# Side-chain swaps in a minibinder against a Polynucleobacter CBS domain protein

A lone tyrosine stands out among the leucines, methionines and basic residues of the binding site on this target, a CBS domain-containing protein from an unclassified Polynucleobacter. The binder is a 63-residue miniprotein that lays two helices across the site.

Target sequence: MSTVQECLDQKPKRIISVSSTDSVFKALELMKSNRVRAILVIDEEQLVGIVSQGDCAIRAYLRGLNINTTPVTDIMTKEPLTVKPSDSMDHCMAIISSRGIRHIPVVDRNQVIGIVSVGDVVKETMSQLSQNASFLETFIKGHSG

Starting binder sequence: SEDDKEILRDLQERVDKAQDKALDNELYLNEKGIDTEEGKKIVRDLLDEADELEEQAIDVMTR

Predicted structure:
């Protein structure tokens, strides 16, 4: 299983974020335009939270709040659990499975550098399954022939 | 297994599709000022579908 850093290297290297006072609507529009499902909340270069598409819906839109005026700080996950770039993707999968979270910020030396999602773990798992299949096929052909 | 890889691919594609539809519906309903229980149900149902499909993918990866 790859490291978190190796996972992030396969993705665009830009950090997509809002401030804590930005609206839920702004967060959702950024998710759509950048094709991401979670947005980092950063105040003065400090990670203060994370908000997902699901959180925006469940904690604001579906509760009848006006998403154009509701600030993300009202519904974001504050002080989110994070991982380091040296952590394995297996570690990320364990967190996702045991804690029921879907998006994990990646922090390196007090600087947020990305997000790992369930989709990222699925992609890593599919890659591992492809490698295992290719190795076995090559091994079987070499011994059979 | 190669079967698990294809199951995961199918599940993830369906998650992405349901999440895309949910977001598109939420933004559209907000733009039009539609604040009905029917509209909210559409968004909720799509997000619930995506969540269920993700749980299935997690189960495949952890079995």
């Amino acid at each position: 299983m790859s490291t978190v850093q190796e996972c992030l290297d396969q993705k665009p290297k830009r950090i997509i974020s809002v401030s804590s006072t930005d609206s839920v609507f702004k967060a959702l529009e950024l998710m759509k335009s950048n094709r991401v499902r979670a947005i980092l909340v950063i105040d003065e270069e400090q990670l203060v939270g994370i908000v997902s598409q699901g959180d925006c819906a469940i904690r604001a839109y579906l509760r009848g709040l006006n998403i154009n005026t509701t600030p993300v700080t009202d519904i974001m996950t504050k002080e989110p659990l994070t991982v380091k770039p040296s952590d394995s993707m297996d570690h990320c999968m364990a967190i996702i499975s045991s804690r029921g979270i879907r998006h994990i910020p990646v922090v390196d030396r007090n600087q947020v550098i990305g997000i790992v999602s369930v989709g990222d773990v699925v992609k890593e798992t599919m890659s591992q399954l492809s490698q295992n299949a290719s190795f076995l096929e090559t091994f079987i052909k070499g011994h059979s022939g | 297994s190669e079967d698990d890889k294809e199951i995961l691919r199918d599940l993830q594609e369906r998650v992405d599709k349901a999440q895309d539809k949910a977001l598109d519906n939420e933004l559209y309903l907000n733009e039009k000022g539609i604040d009905t229980e029917e509209g909210k149900k559409i968004v909720r149902d799509l997000l619930d579908e995506a969540d269920e499909l993700e749980e299935q993918a997690i189960d495949v990866m952890t079995r």

Every structure and every verdict on binding here comes from computation, with no experiment behind it. Each step makes a swap in the current lead, meaning the best design so far, and is judged against it.

## Step 1: L29Y

Problem: L29, on the binder's first helix, only grazes the target's Y61. What happens when it becomes a tyrosine too?

Solution: The swap is predicted to impair binding and is dropped. The variant cannot be placed on the target reliably, so its contacts offer no explanation.

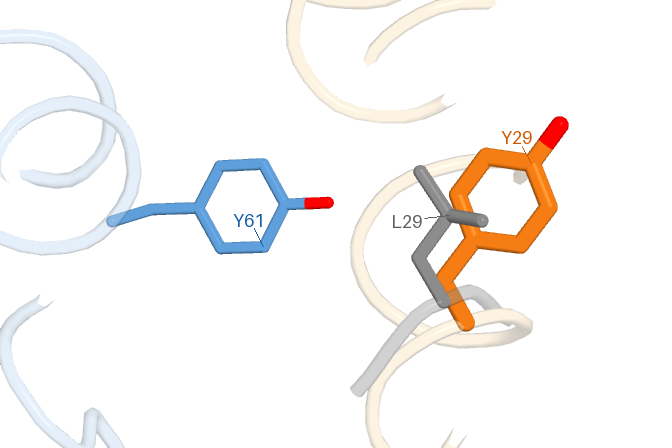
L29Y beside target Y61, with the old side chain in gray, the new one in orange and the target residue in blue. In every panel, a dashed line is a polar contact in that particular model; only those that persist from model to model count as bonds in the text.

## Step 2: T62L

Problem: T62, near the end of the binder's second helix, rests against target M93. How does a leucine fare there?

Solution: Predicted affinity is about the same, and the starting design remains the current lead. The binder takes a different pose, with its L62 against target F25, L28, E29 and K32. This result therefore says little about how leucine fits beside M93.

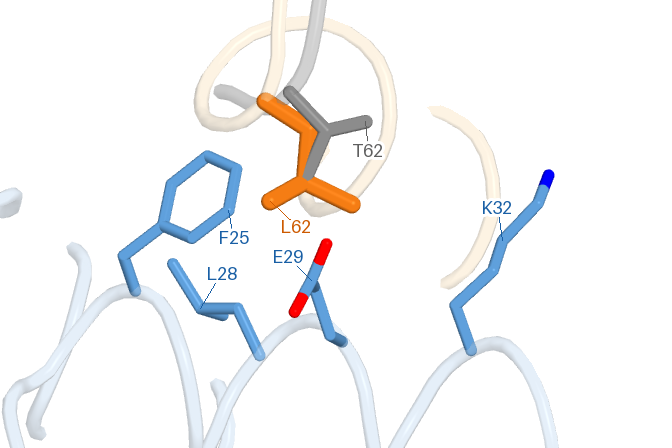
T62L with target F25, L28, E29 and K32, the old binder superimposed on the new pose.

## Step 3: S1I

Problem: S1, at the binder's nonhelical tip, makes only glancing contact with target L129. What does isoleucine do in its place?

Solution: The variant is inferior by the score, so serine stays. The binder sits differently, and the isoleucine finds no lasting partner on the target. An exposed hydrophobic tip may favor another arrangement, but the contacts do not show why.

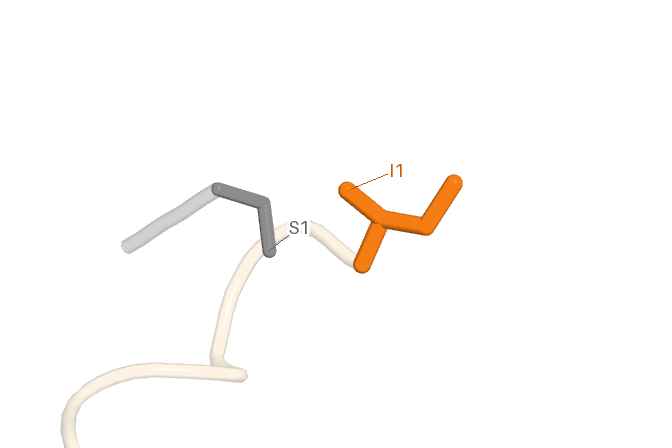
S1I with the old binder superimposed on the new pose and no target residue near enough to draw.

## Step 4: E54W

Problem: E54, on the binder's second helix, forms a salt bridge with target R102 and lies against both R102 and V118. What follows from putting tryptophan here?

Solution: The swap is predicted to destabilize the complex severely and is set aside. No dependable pose emerges. The likely costs are the loss of the charge that pairs with the arginine and the arrival of a large, rigid ring.

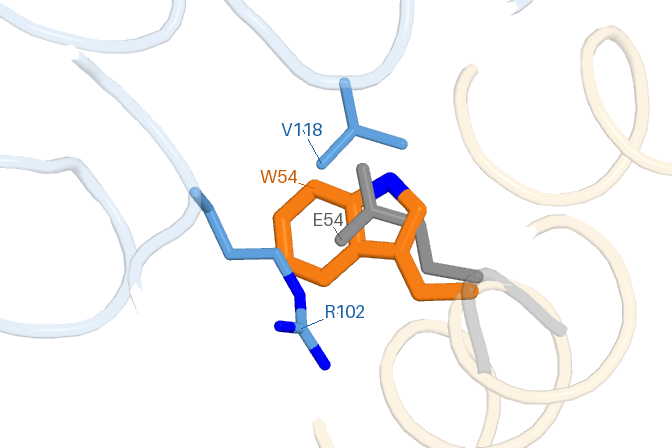
E54W with target R102 and V118, the variant overlaid on the earlier design's pose.

## Step 5: I58Y

Problem: One turn farther along, binder I58 nestles against target I96, S97 and V118. How does tyrosine compare?

Solution: Predicted affinity is lower, and the current lead keeps its isoleucine. The variant's placement is uncertain, but a plausible reading is that a long aromatic side chain fits poorly where a compact, branched one sits.

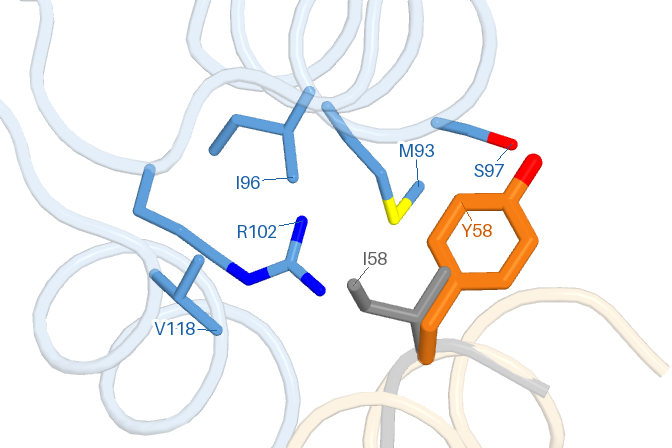
I58Y with target M93, I96, S97, R102 and V118, the variant overlaid on the earlier design's pose.

## Step 6: M61Y

Problem: Binder M61, late in the second helix, reaches a hydrophobic patch of target M93, V121, V122 and T125. What is the effect of tyrosine at this position?

Solution: It is predicted to impair binding, so methionine remains. The variant has no trustworthy pose. Methionine can bend to follow an uneven surface, which a flat ring with a polar hydroxyl probably does less well.

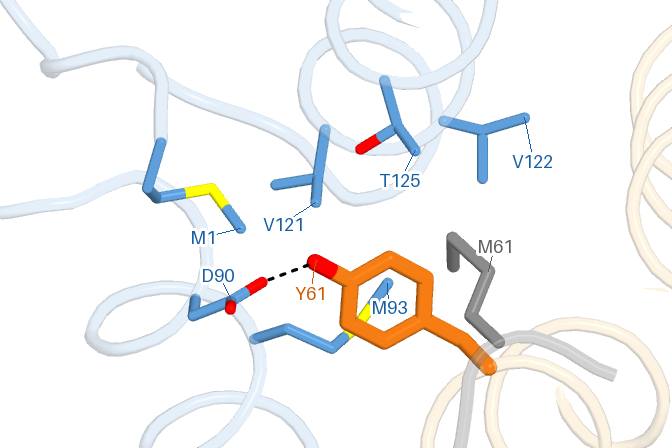
Binder swap M61Y with target M1, D90, M93, V121, V122 and T125.

## Step 7: K40R

Problem: K40, early in the binder's second helix, lies along target Y61 and L62. Does it matter if it becomes arginine?

Solution: The two are about level by the score, and lysine is kept. Arginine touches the same target residues, presumably because both side chains offer a long stem ending in a positive charge.

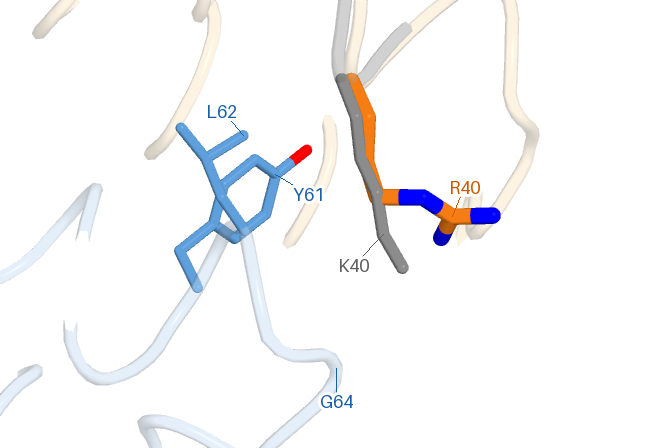
K40R with target Y61, L62 and G64.

## Step 8: L8F

Problem: L8, on the binder's first helix, presses against target T125 and M126. What comes of changing it to phenylalanine?

Solution: Predicted affinity is far lower, and the swap is discarded. No clear binding arrangement is found. Both residues are hydrophobic, so the ring's size and shape are the likelier trouble.

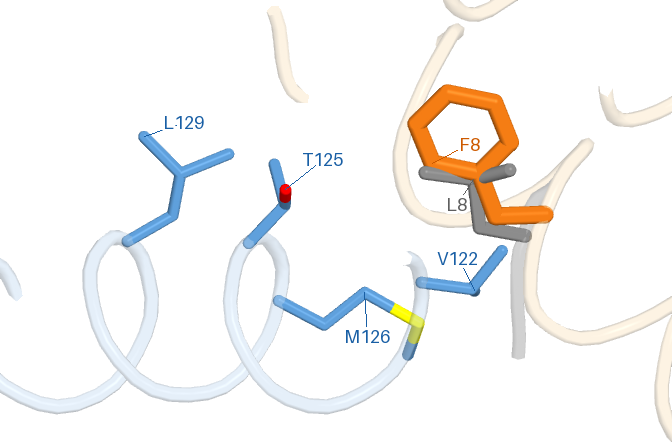
L8F with target V122, T125, M126 and L129.

## Step 9: E2M

Problem: E2, at the start of the binder's first helix, just brushes target L129 and A133. How does methionine do here?

Solution: The swap is predicted to improve binding greatly, and this variant becomes the current lead. Binder M2 settles against target A133. A flexible, uncharged side chain probably suits this nonpolar stretch of target helix better than a carboxylate does, extending the interface at its edge.

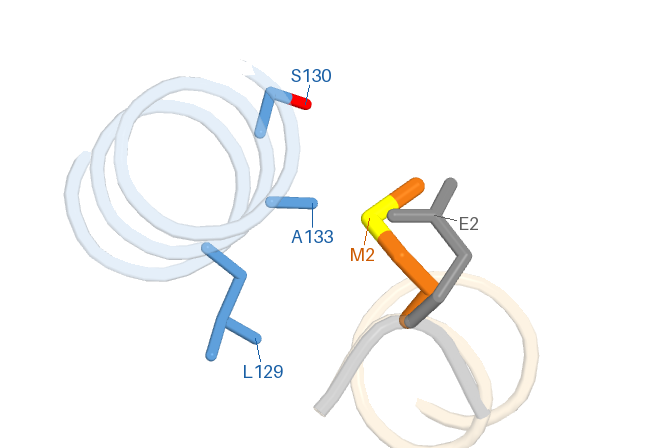
E2M with target L129, S130 and A133.

## Step 10: T62L

Problem: In the current lead, which carries M2, binder T62 still touches target M93. What does leucine do in this background?

Solution: It is predicted to destabilize the complex sharply, so threonine stays. The leucine holds no consistent target contact, the pose shifts, and binder I58 loses touch with target S97 and R102. Both tests of T62L move the binder, which suggests that leucine fits poorly in the original pose, although the predicted cost depends on the background.

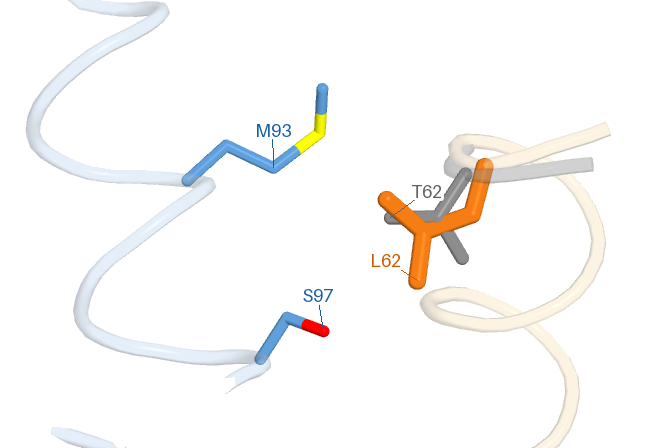
T62L with target M93 and S97.

## Step 11: E26I

Problem: E26, late in the binder's first helix, leans on target Y61. What changes with isoleucine?

Solution: Predicted affinity is higher, and the current lead now carries both E2M and E26I. Binder I26 meets target A57 as well as Y61. Elsewhere, binder V43 gains contact with target L62, while binder L23 loses target M31 and binder K40 loses target Y61. An alanine methyl group and a tyrosine ring likely make better neighbors for a hydrocarbon side chain than for an acid.

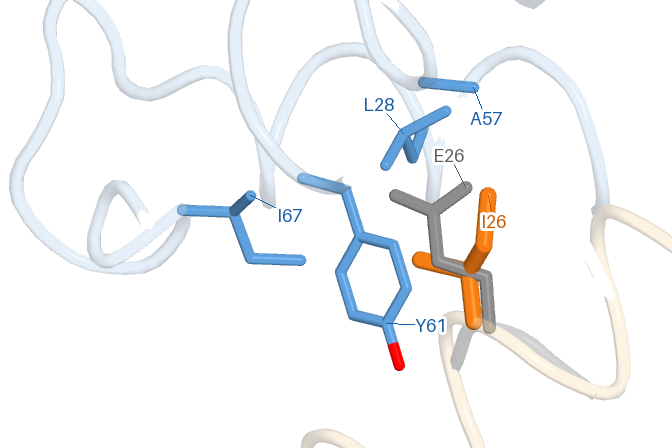
E26I with target L28, A57, Y61 and I67.

## Step 12: S1D

Problem: Binder S1 still skims target L129. How does the design respond to aspartate at its tip?

Solution: Predicted binding is essentially unchanged, and the swap is not adopted. Aspartate makes the same faint contact. Taken with S1I, this hints that the tip accepts small polar residues more readily than a hydrophobic one.

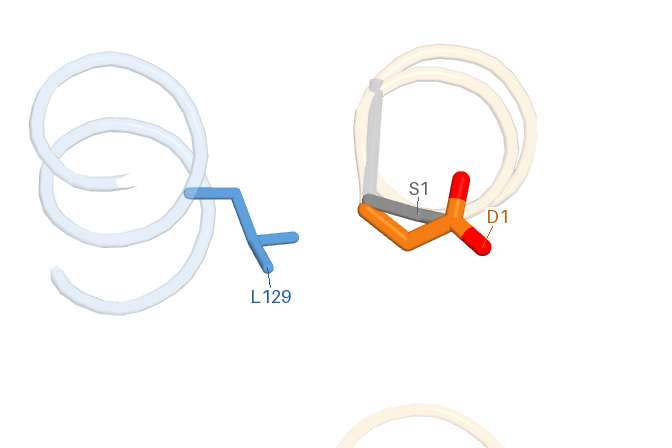
S1D with target L129.

## Step 13: Q19H

Problem: Q19, midway along the binder's first helix, lies against target R37 and hydrogen-bonds to it. It also has a backbone hydrogen bond with target Q53. What happens with histidine?

Solution: The variant is comparable by the score, and glutamine stays. Histidine keeps the packing against R37 and the backbone bond with Q53 but lacks the hydrogen bond to R37, which may therefore contribute little.

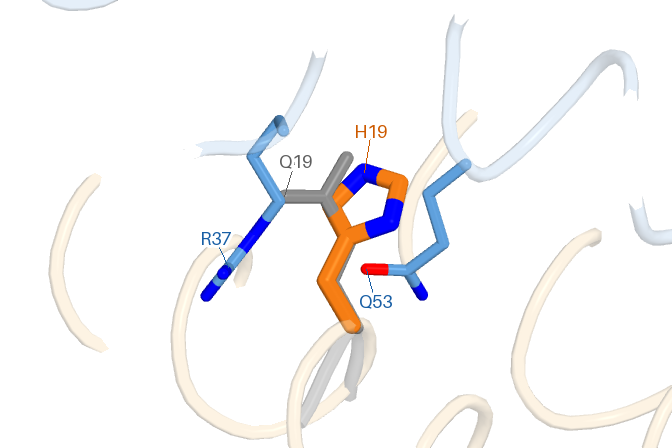
Q19H with target R37 and Q53.

## Step 14: I58V

Problem: In the current lead, binder I58 contacts target I96 and S97. What results from shortening it to valine?

Solution: Predicted affinity holds roughly steady, and isoleucine is retained. Valine reaches S97 but not I96, and binder R9 loses contact with target M126. Set beside I58Y, this suggests that the position tolerates trimming better than added bulk.

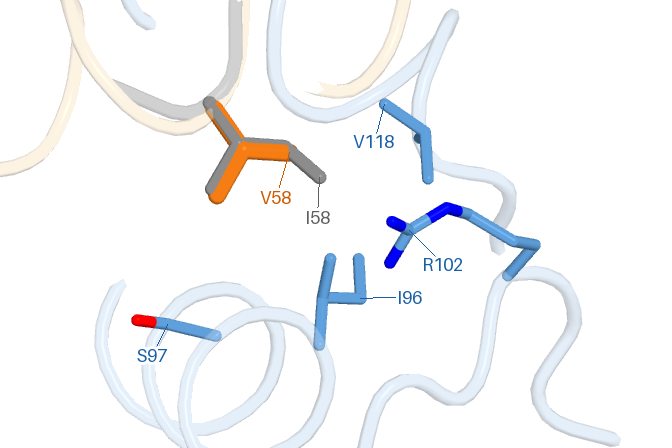
I58V with target I96, S97, R102 and V118.

## Step 15: E54D

Problem: Binder E54 pairs with target R102 and touches V118. How does the shorter acid, aspartate, compare?

Solution: The complex is predicted to be about as stable, so the current lead stands. Aspartate keeps the salt bridge and lies against R102, but no longer meets V118. Binder Q12 gains a hydrogen bond to the backbone of target G119, binder Q19 trades its hydrogen bond to target R37 for one to Q53, and binder R9 loses target M126. Given E54W, a modestly sized acid seems to matter more than its exact reach.

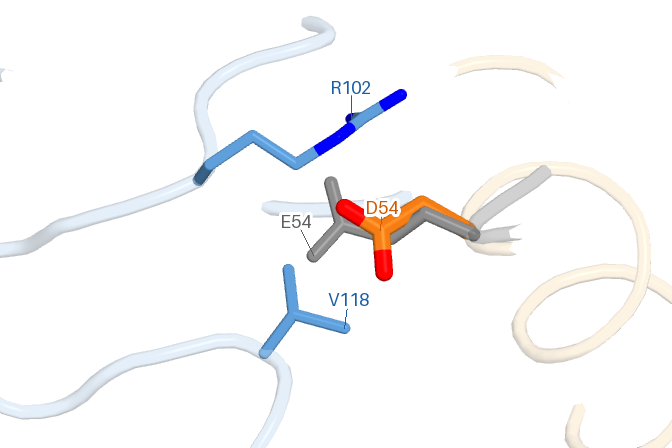
E54D with target R102 and V118.

## Step 16: I42K

Problem: I42, on the binder's second helix, has no persistent contact with the target. What does lysine do there?

Solution: Predicted affinity scarcely moves, and isoleucine stays. Lysine does not engage the target either, which probably explains the indifference.

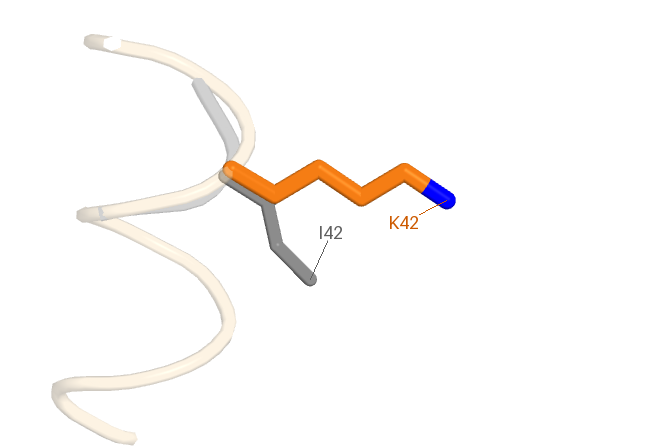
I42K, with no target residue near enough to draw.

## The final design

The best design overall carries E2M and E26I, and its predicted affinity is far higher than that of the start. Its interface is modelled with confidence.

Final binder sequence: SMDDKEILRDLQERVDKAQDKALDNILYLNEKGIDTEEGKKIVRDLLDEADELEEQAIDVMTR

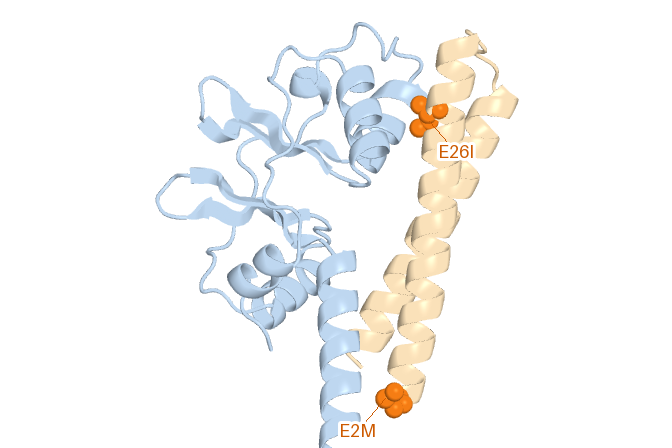
The whole final complex, with the target in pale blue, the binder in pale orange and the side chains that differ from the start as orange spheres.

## What this target wants from a binder

The predictions favor nonpolar side chains over glutamate toward both ends of the binder's first helix: methionine at position 2 against target A133, and isoleucine at 26 against target A57 and Y61. They also favor keeping leucine at 8 against target T125 and M126, isoleucine or valine at 58 beside target S97, and methionine at 61 in the patch around target M93 and V122. At binder position 54, either acid serves as a partner for target R102.

In the modelled complex, binder D20 and D24 form salt bridges with target R37 and K32, and binder L23 and L27 cover the surface around target F25 and L28, though no swap tests these positions. K40R, Q19H, S1D and I42K make little predicted difference.

The predictions disfavor the aromatic replacements tried at binder positions 8, 29, 54, 58 and 61, isoleucine at position 1, and leucine at 62 once M2 is present. Overall, they favor nonaromatic hydrophobic side chains matched to the target's nonpolar patches, with an acid kept beside its R102.